# Minibinder variants against a Ruminococcus PoNi domain protein

The target is a PoNi C-terminal domain-containing protein from Ruminococcus.

Target sequence: MRGILKSDEYFAEKLSKIDEEVAHYEELVAKVCAARGENDRGVQNGYGILASIYQNRINLIYTSGIRDDEIKETYISLLRYYVKTWEPDNSYFELIKVFSLAILLNIDSKNEDVAALIRLLREADYHDYLVDFLLSFIDKKCSENYPDFKWSNTYESLKDVVESENKENAIALLKSYLDNQWYDIHKECAWHDSHKSTKTTYYGYWSFESGALAKALELDDSSLKEQLYYPYDLVHRGDD

Starting binder sequence: SDDIIEAILQFFSYKLHKRIRRKKLKPKNEKILKKLIKSMVSALKSAEDISPEEAIDAFDSMEDLIDEVAKQE

Here is the predicted structure of the unmutated complex.
Amino acid sequence: MRGILKSDEYFAEKLSKIDEEVAHYEELVAKVCAARGENDRGVQNGYGILASIYQNRINLIYTSGIRDDEIKETYISLLRYYVKTWEPDNSYFELIKVFSLAILLNIDSKNEDVAALIRLLREADYHDYLVDFLLSFIDKKCSENYPDFKWSNTYESLKDVVESENKENAIALLKSYLDNQWYDIHKECAWHDSHKSTKTTYYGYWSFESGALAKALELDDSSLKEQLYYPYDLVHRGDD
Amino acid sequence: SDDIIEAILQFFSYKLHKRIRRKKLKPKNEKILKKLIKSMVSALKSAEDISPEEAIDAFDSMEDLIDEVAKQE
């Protein structure tokens, strides 16, 4: 178990419950889609809710260590729904998470939903330093290098990690980012401080973008093995 | 259920922020509405026995409030 904020019992109960609810909710959305079509407002809302559930399932699996072999399958399900509802004003944090997970799980633009998401970004004229950097590892045709971040007070310090002249400095900067910035820059996310709730809504806090950078830049991340928020086991998943 | 409720909070919270941005509200009103959204999300997280329909209804009500503030500007 990688999470220390909740008990093993919490995570086991949570995973069992989420699987039952996902199966039921998918069936419901599929029935409404068959009756009313994919463009129905309720169907579109259902796709967005399912994408959020699958994002939470990825975090839960990783945090608990239970059914780790299902992370990639869960990500593929996330992609299927995420691409159906993505718009340029959607969460920047979720977009970075989606592309970071692609790198961590060795999924590239041969996946049709990844390719469709990239096309949606191009059609929207979406420009961002970190998105462009991540995409350069996901799709060989993505060679753009936009110099700025779309949103202030987010991932700007990661530009210093990417542009660092040596890998030891890159790791030190990444550690500083995790220690001093990561939690606070996500303070507007609905999941923020969920570990303090008496409800069963804590799924684990992970900087998948830090893991993706360490993997993509081929950093020696051994010093980050016990680093808070750092998804070490996902970076070292063994499917090179 | 808590997992469905949390997913609703995550998905619809960004839709409300998107709606605020599209309305191009005065900075004071934008700040107030963002605070109200955060408070509503916190209350829904703490609620006992709230249904998915009730949670979605709360977000629909917030959308109406955003629209009314924009109309009054």

All structures and changes in binding described here are computed predictions, untested by experiment.

## Round 1: S1N and A7M

Binder S1 hydrogen-bonds to target E21, and A7, in helix 1, rests against target I49, S52 and I53. The variant greatly underperforms the starting design in silico. It has no reliable placement on the target, perhaps because methionine cannot fit where alanine sat, though S1N may contribute. The start remains the running best.

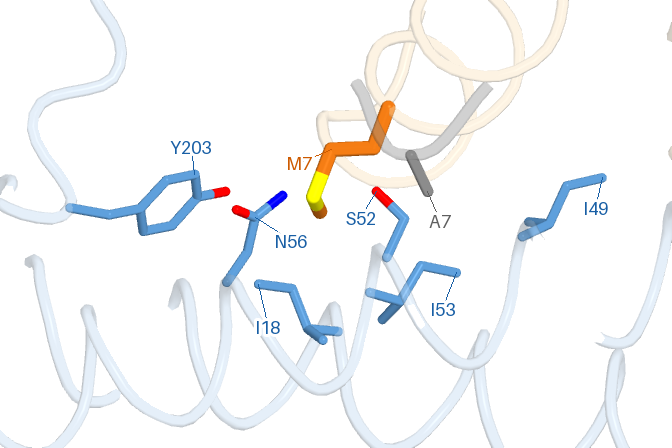
A7M, with the old side chain gray, the new one orange, and target residues including I49, S52 and I53 blue. These views use one predicted model apiece and draw its polar contacts as dashes; a bond that most other predictions lack is treated as absent in the text.

## Round 2: K45R

In binder helix 2, K45 hydrogen-bonds to the backbone of target A190. The substitution is predicted to stabilize the complex and is carried forward. Arginine keeps that bond, lies against target S197 and T201, and bonds through its backbone to target K199. Its broad guanidinium group probably fills this polar site better than lysine's tip.

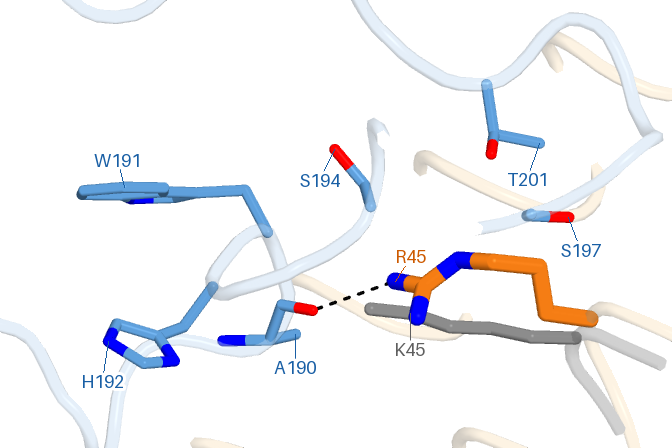
K45R beside target A190, S197 and T201.

## Round 3: S1H and R45Y

Binder S1 bonds to target E21, while R45 engages target A190, S197, K199 and T201. By the score, the pair is far inferior to the running best and is dropped. Histidine contacts target K14 and K199 instead, and tyrosine meets only target T200. Losing arginine's network is a plausible cause, inseparable here from the altered N-terminus.

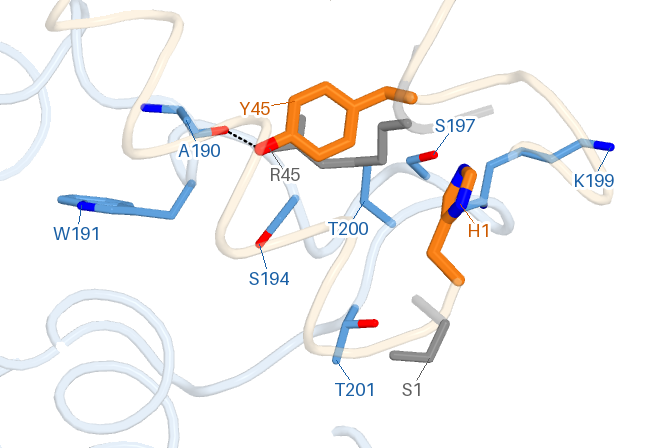
R45Y and S1H with target A190, K199 and T200.

## Round 4: R22K and A47L

Binder R22, in helix 1, forms salt bridges with target E87 and D89; loop residue A47 bonds through its backbone to target K199. The variant performs about the same in silico and is not kept. Lysine retains only the D89 bridge, and leucine preserves the backbone bond, suggesting some tolerance at both positions.

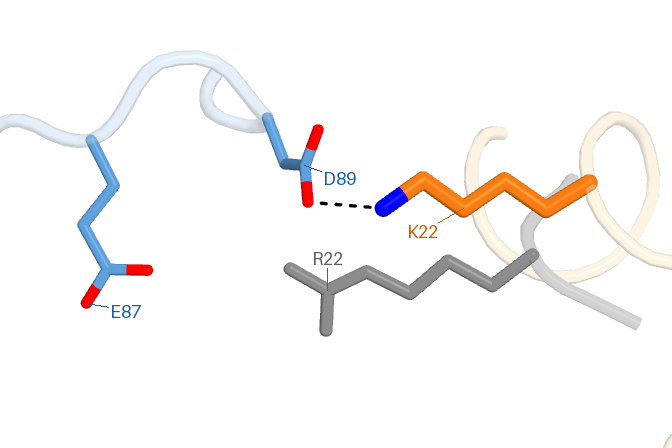
R22K with target E87 and D89.

## Round 5: D2Y, Q10S and A47E

Binder D2 hydrogen-bonds to target T200, Q10 bonds to target N56 and touches A190, and A47 bonds to target K199. Together the substitutions are predicted to destabilize the complex, so the running best stands. Tyrosine leans on target K199, while serine and glutamate only graze the surface. The lost hydrogen bonds may explain the decline.

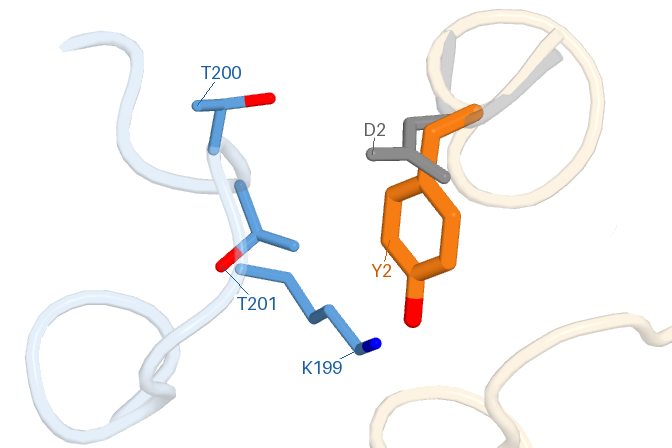
D2Y near target K199, T200 and T201.

## Round 6: R45Y and S46N

Binder R45 reaches the target's A190 backbone as well as S197, K199 and T201; its neighbour S46 just brushes target K199. This variant underperforms by a wide margin in silico and is set aside. Tyrosine hydrogen-bonds to target S197 and T201 but misses A190, and asparagine adds little. Binder K34 and K38 also release target E188 and K187, suggesting that arginine seats helix 2 better.

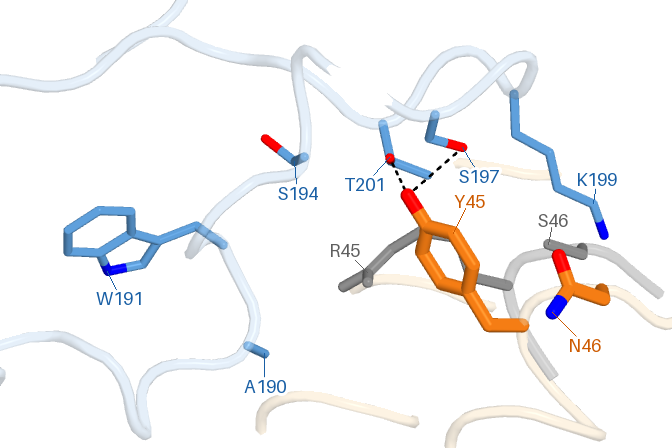
R45Y and S46N with target A190, S197, K199 and T201.

## Round 7: F11Y and S46D

Binder F11, in helix 1, lies over target G48, and S46 makes only glancing contact with target K199. The pair is superior by the score and becomes the running best. Tyrosine hydrogen-bonds to target N45 and covers G48 and I49, while aspartate bonds to target S197. Each appears to supply a nearby polar group with a partner, so either could account for the gain.

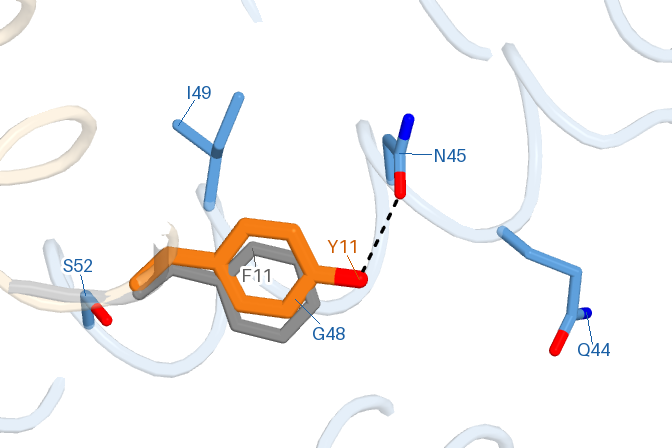
F11Y against target N45, G48 and I49.

## Round 8: D3F, F12Y and Y14F

Along binder helix 1, D3 forms a salt bridge with target K14, touches I18 and bonds to Y203. Binder F12 contacts target N45, and Y14 bonds to target N90. The combination outperforms the running best in silico and replaces it.

Binder F3 settles among target I18, V22, I53, N56, R57 and Y203. Binder Y12 bonds to target N45 and touches I49, while F14 rests on target D89, N90 and S91. Burying a ring in a partly hydrophobic pocket plausibly outweighs the lost salt bridge, although no substitution is isolated.

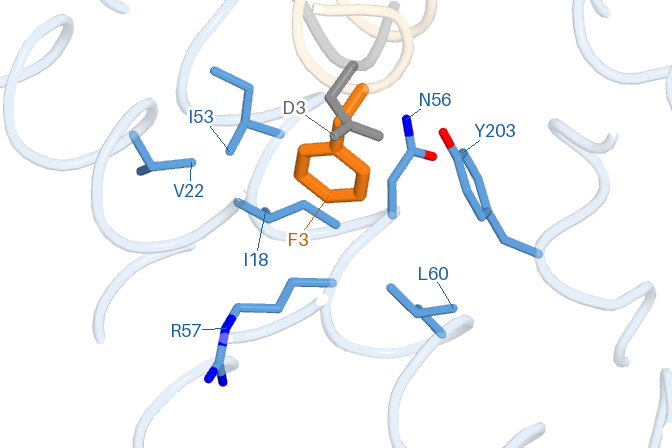
D3F among target I18, V22, I53, R57 and Y203.

## Round 9: E6D, A7T and K34R

Binder E6 rests on target Y203, A7 touches target S52 and I53, and K34, in helix 2, pairs with target E188. The result is far inferior by the score and is discarded. No dependable bound arrangement emerges, leaving no contacts to interpret. Crowding by the branched threonine is one possibility.

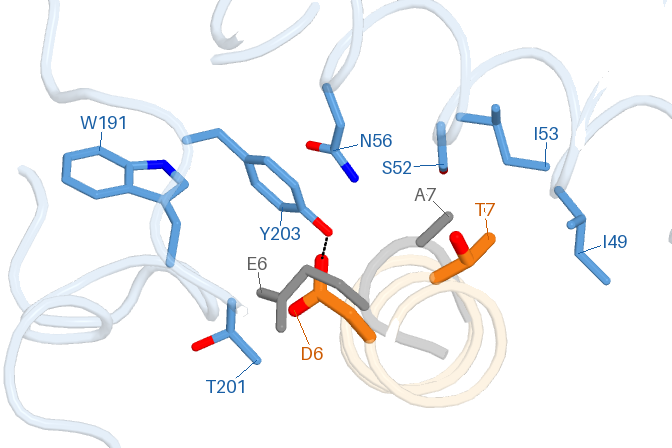
E6D and A7T with target S52, I53 and Y203.

## Round 10: F3L, R21K and D46E

Binder F3 occupies the pocket around target I53. Binder R21 touches target W151 and bonds to the D89 backbone, while D46 bonds to target S197 and T198. These substitutions are predicted to destabilize the complex greatly, and none is kept.

Leucine loses target V22, I53, N56 and R57, lysine keeps only W151, and glutamate retains both partners. The emptier pocket and the missing D89 bond seem the likelier costs.

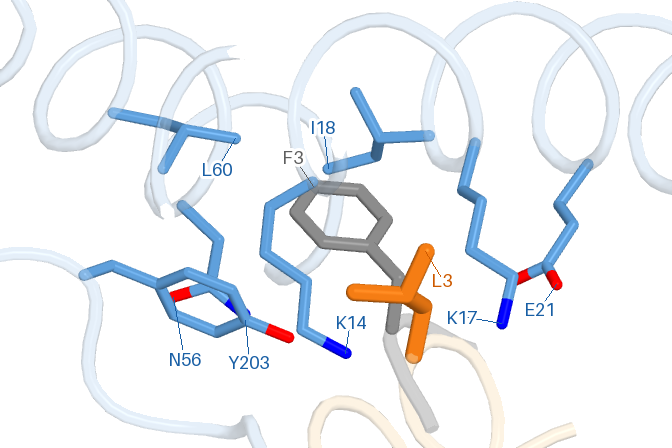
F3L near target K17, I18, E21 and Y203.

## Round 11: D2S, F3L and R45N

Binder D2 now skims target K199, T201 and Y203, F3 fills its pocket, and R45 contacts target A190, S194 and S197. In silico the variant underperforms severely, leaving the running best unchanged. The binder shifts, with serine and the leucine backbone bonding to target E21, while asparagine scarcely reaches target K199. Shrinking two anchoring side chains at once probably lets it slide.

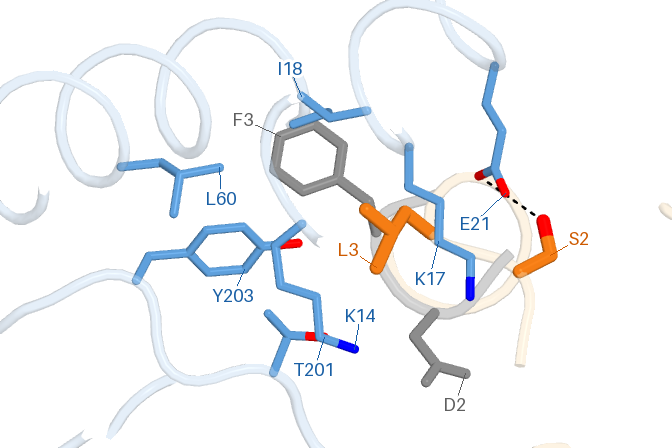
F3L and D2S with target K17, I18, E21 and T201.

## Round 12: A7G and F14N

Binder A7 sits against target S52 and I53, and F14 against target D89, N90 and S91. The pair is predicted to stabilize the complex, and both substitutions carry forward. Glycine makes only faint contact, asparagine hydrogen-bonds to target E94, and binder I4 regains target Y25. Glycine usually costs helix stability, but removing the methyl may ease the fit here. The new E94 bond could equally be responsible.

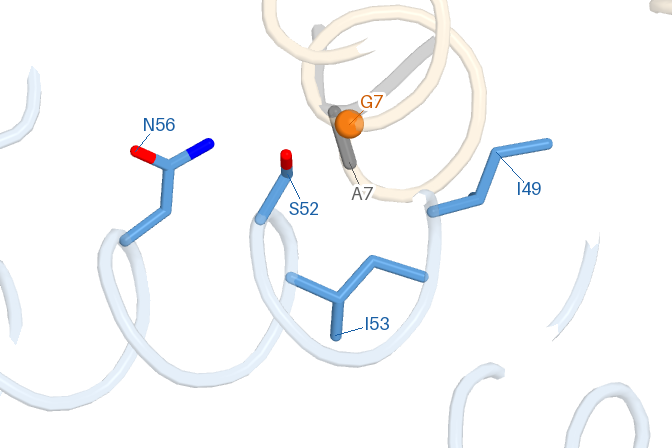
A7G facing target I49, S52, I53 and N56.

## Round 13: D46E

Binder D46 hydrogen-bonds to target S197 and the T198 backbone. By the score, the variant is about level with the running best, so aspartate stays. Glutamate preserves those bonds and adds another to target T198 without evident benefit. Either acid seems to fit, which points to F3L or R21K as the liability in round 10.

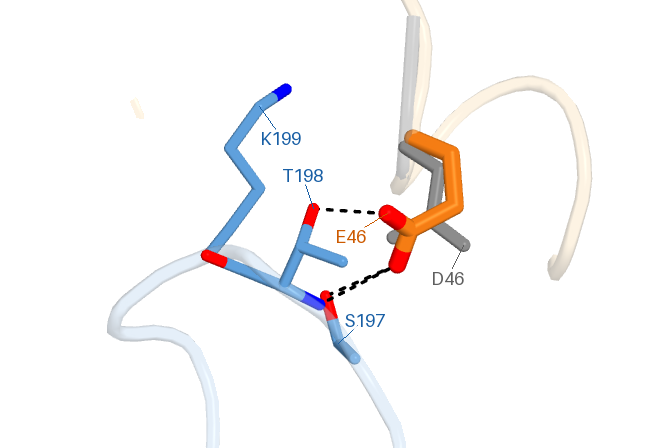
D46E beside target S197, T198 and K199.

## Round 14: G7L and I8V

Binder G7 lightly touches target I49, S52, I53 and N56, and I8 rests on target I49. The variant is much inferior by the score and is dropped. Leucine reaches target I53, but valine finds no consistent partner, and binder F3 and E6 both lose target Y203. Bulk at position 7 may wedge the helix away, with the shorter valine possibly adding to the loss.

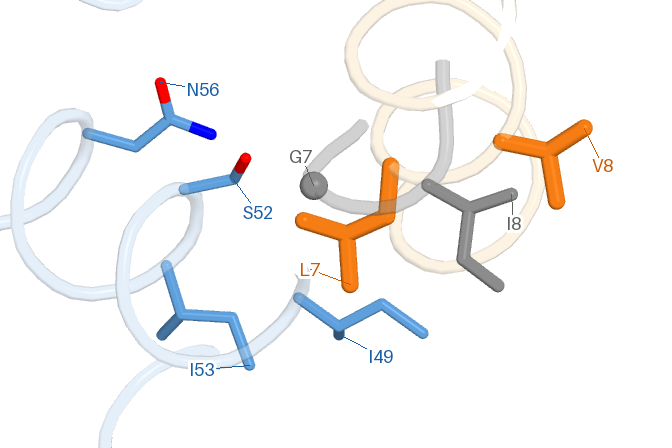
G7L and I8V with target I49, S52, I53 and N56.

## Round 15: K15R and H17Y

In binder helix 1, K15 hydrogen-bonds to target N45 and H17 lies against target E188. Predicted stability is essentially unchanged, and neither substitution is retained. The new residues repeat the old contacts, presumably because one remains a long cation and the other a ring.

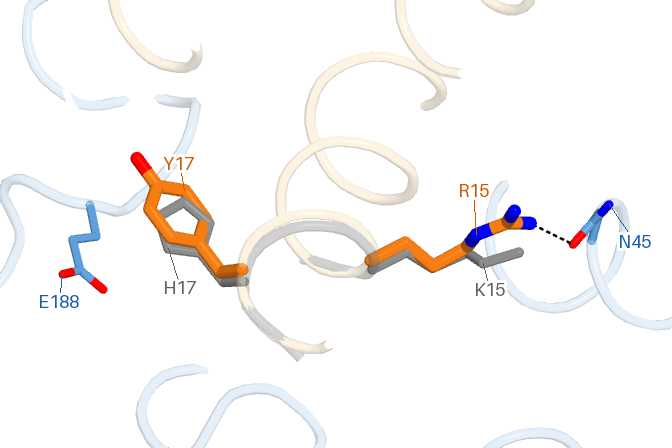
K15R and H17Y with target N45 and E188.

## Round 16: G7K and K34R

Binder G7 grazes the target helix around S52 and I53, and K34 forms a salt bridge with target E188. The pair heavily underperforms in silico and is not kept. No trustworthy binding geometry results. K34R preserves charge, so a long, charged lysine in the tight space at position 7 is the stronger suspect, though K34R is never tested alone.

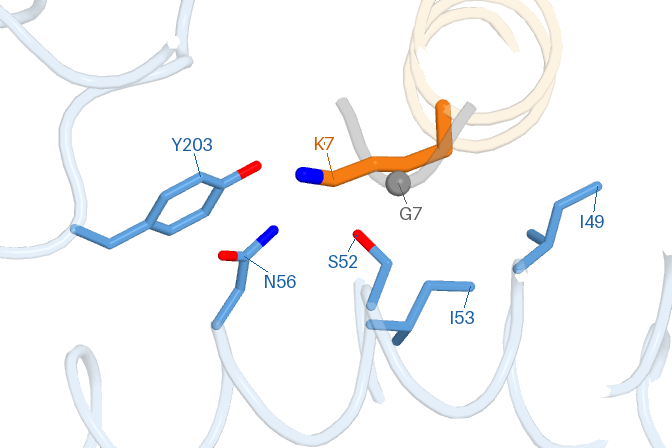
G7K with target I49, S52, I53, N56 and Y203.

## The overall best design

The round 12 variant ranks highest and is far superior to the start by the score. It differs from the start by D3F, A7G, F11Y, F12Y, Y14N, K45R and S46D, and its interface is confidently predicted.

Final binder sequence: SDFIIEGILQYYSNKLHKRIRRKKLKPKNEKILKKLIKSMVSALRDAEDISPEEAIDAFDSMEDLIDEVAKQE

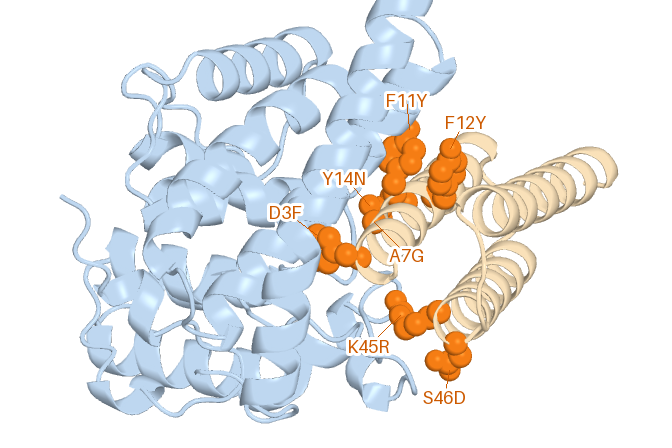
The final complex, with the target pale blue, the binder pale orange, and side chains that differ from the start as orange spheres.

## What this target wants from a binder

On binder helix 1, the predictions favor phenylalanine at 3 for the pocket around target I18, V22 and I53, and a minimal residue at 7. They also favor tyrosines at 11 and 12, which combine bonds to target N45 with packing against I49, and asparagine at 14 facing target E94. All these preferences come from combined substitutions. Farther along, basic residues at 18 and 22 complement the target's acidic E87 and D89.

On helix 2, arginine at 45 has the clearest support, as the only predicted gain from a lone substitution. Either acid at 46 suits target S197 and T198.

The predictions disfavor anything larger than alanine at binder position 7, leucine at 3, and tyrosine or asparagine at 45. Every variant carrying one of these ranks far lower, though always with other substitutions alongside.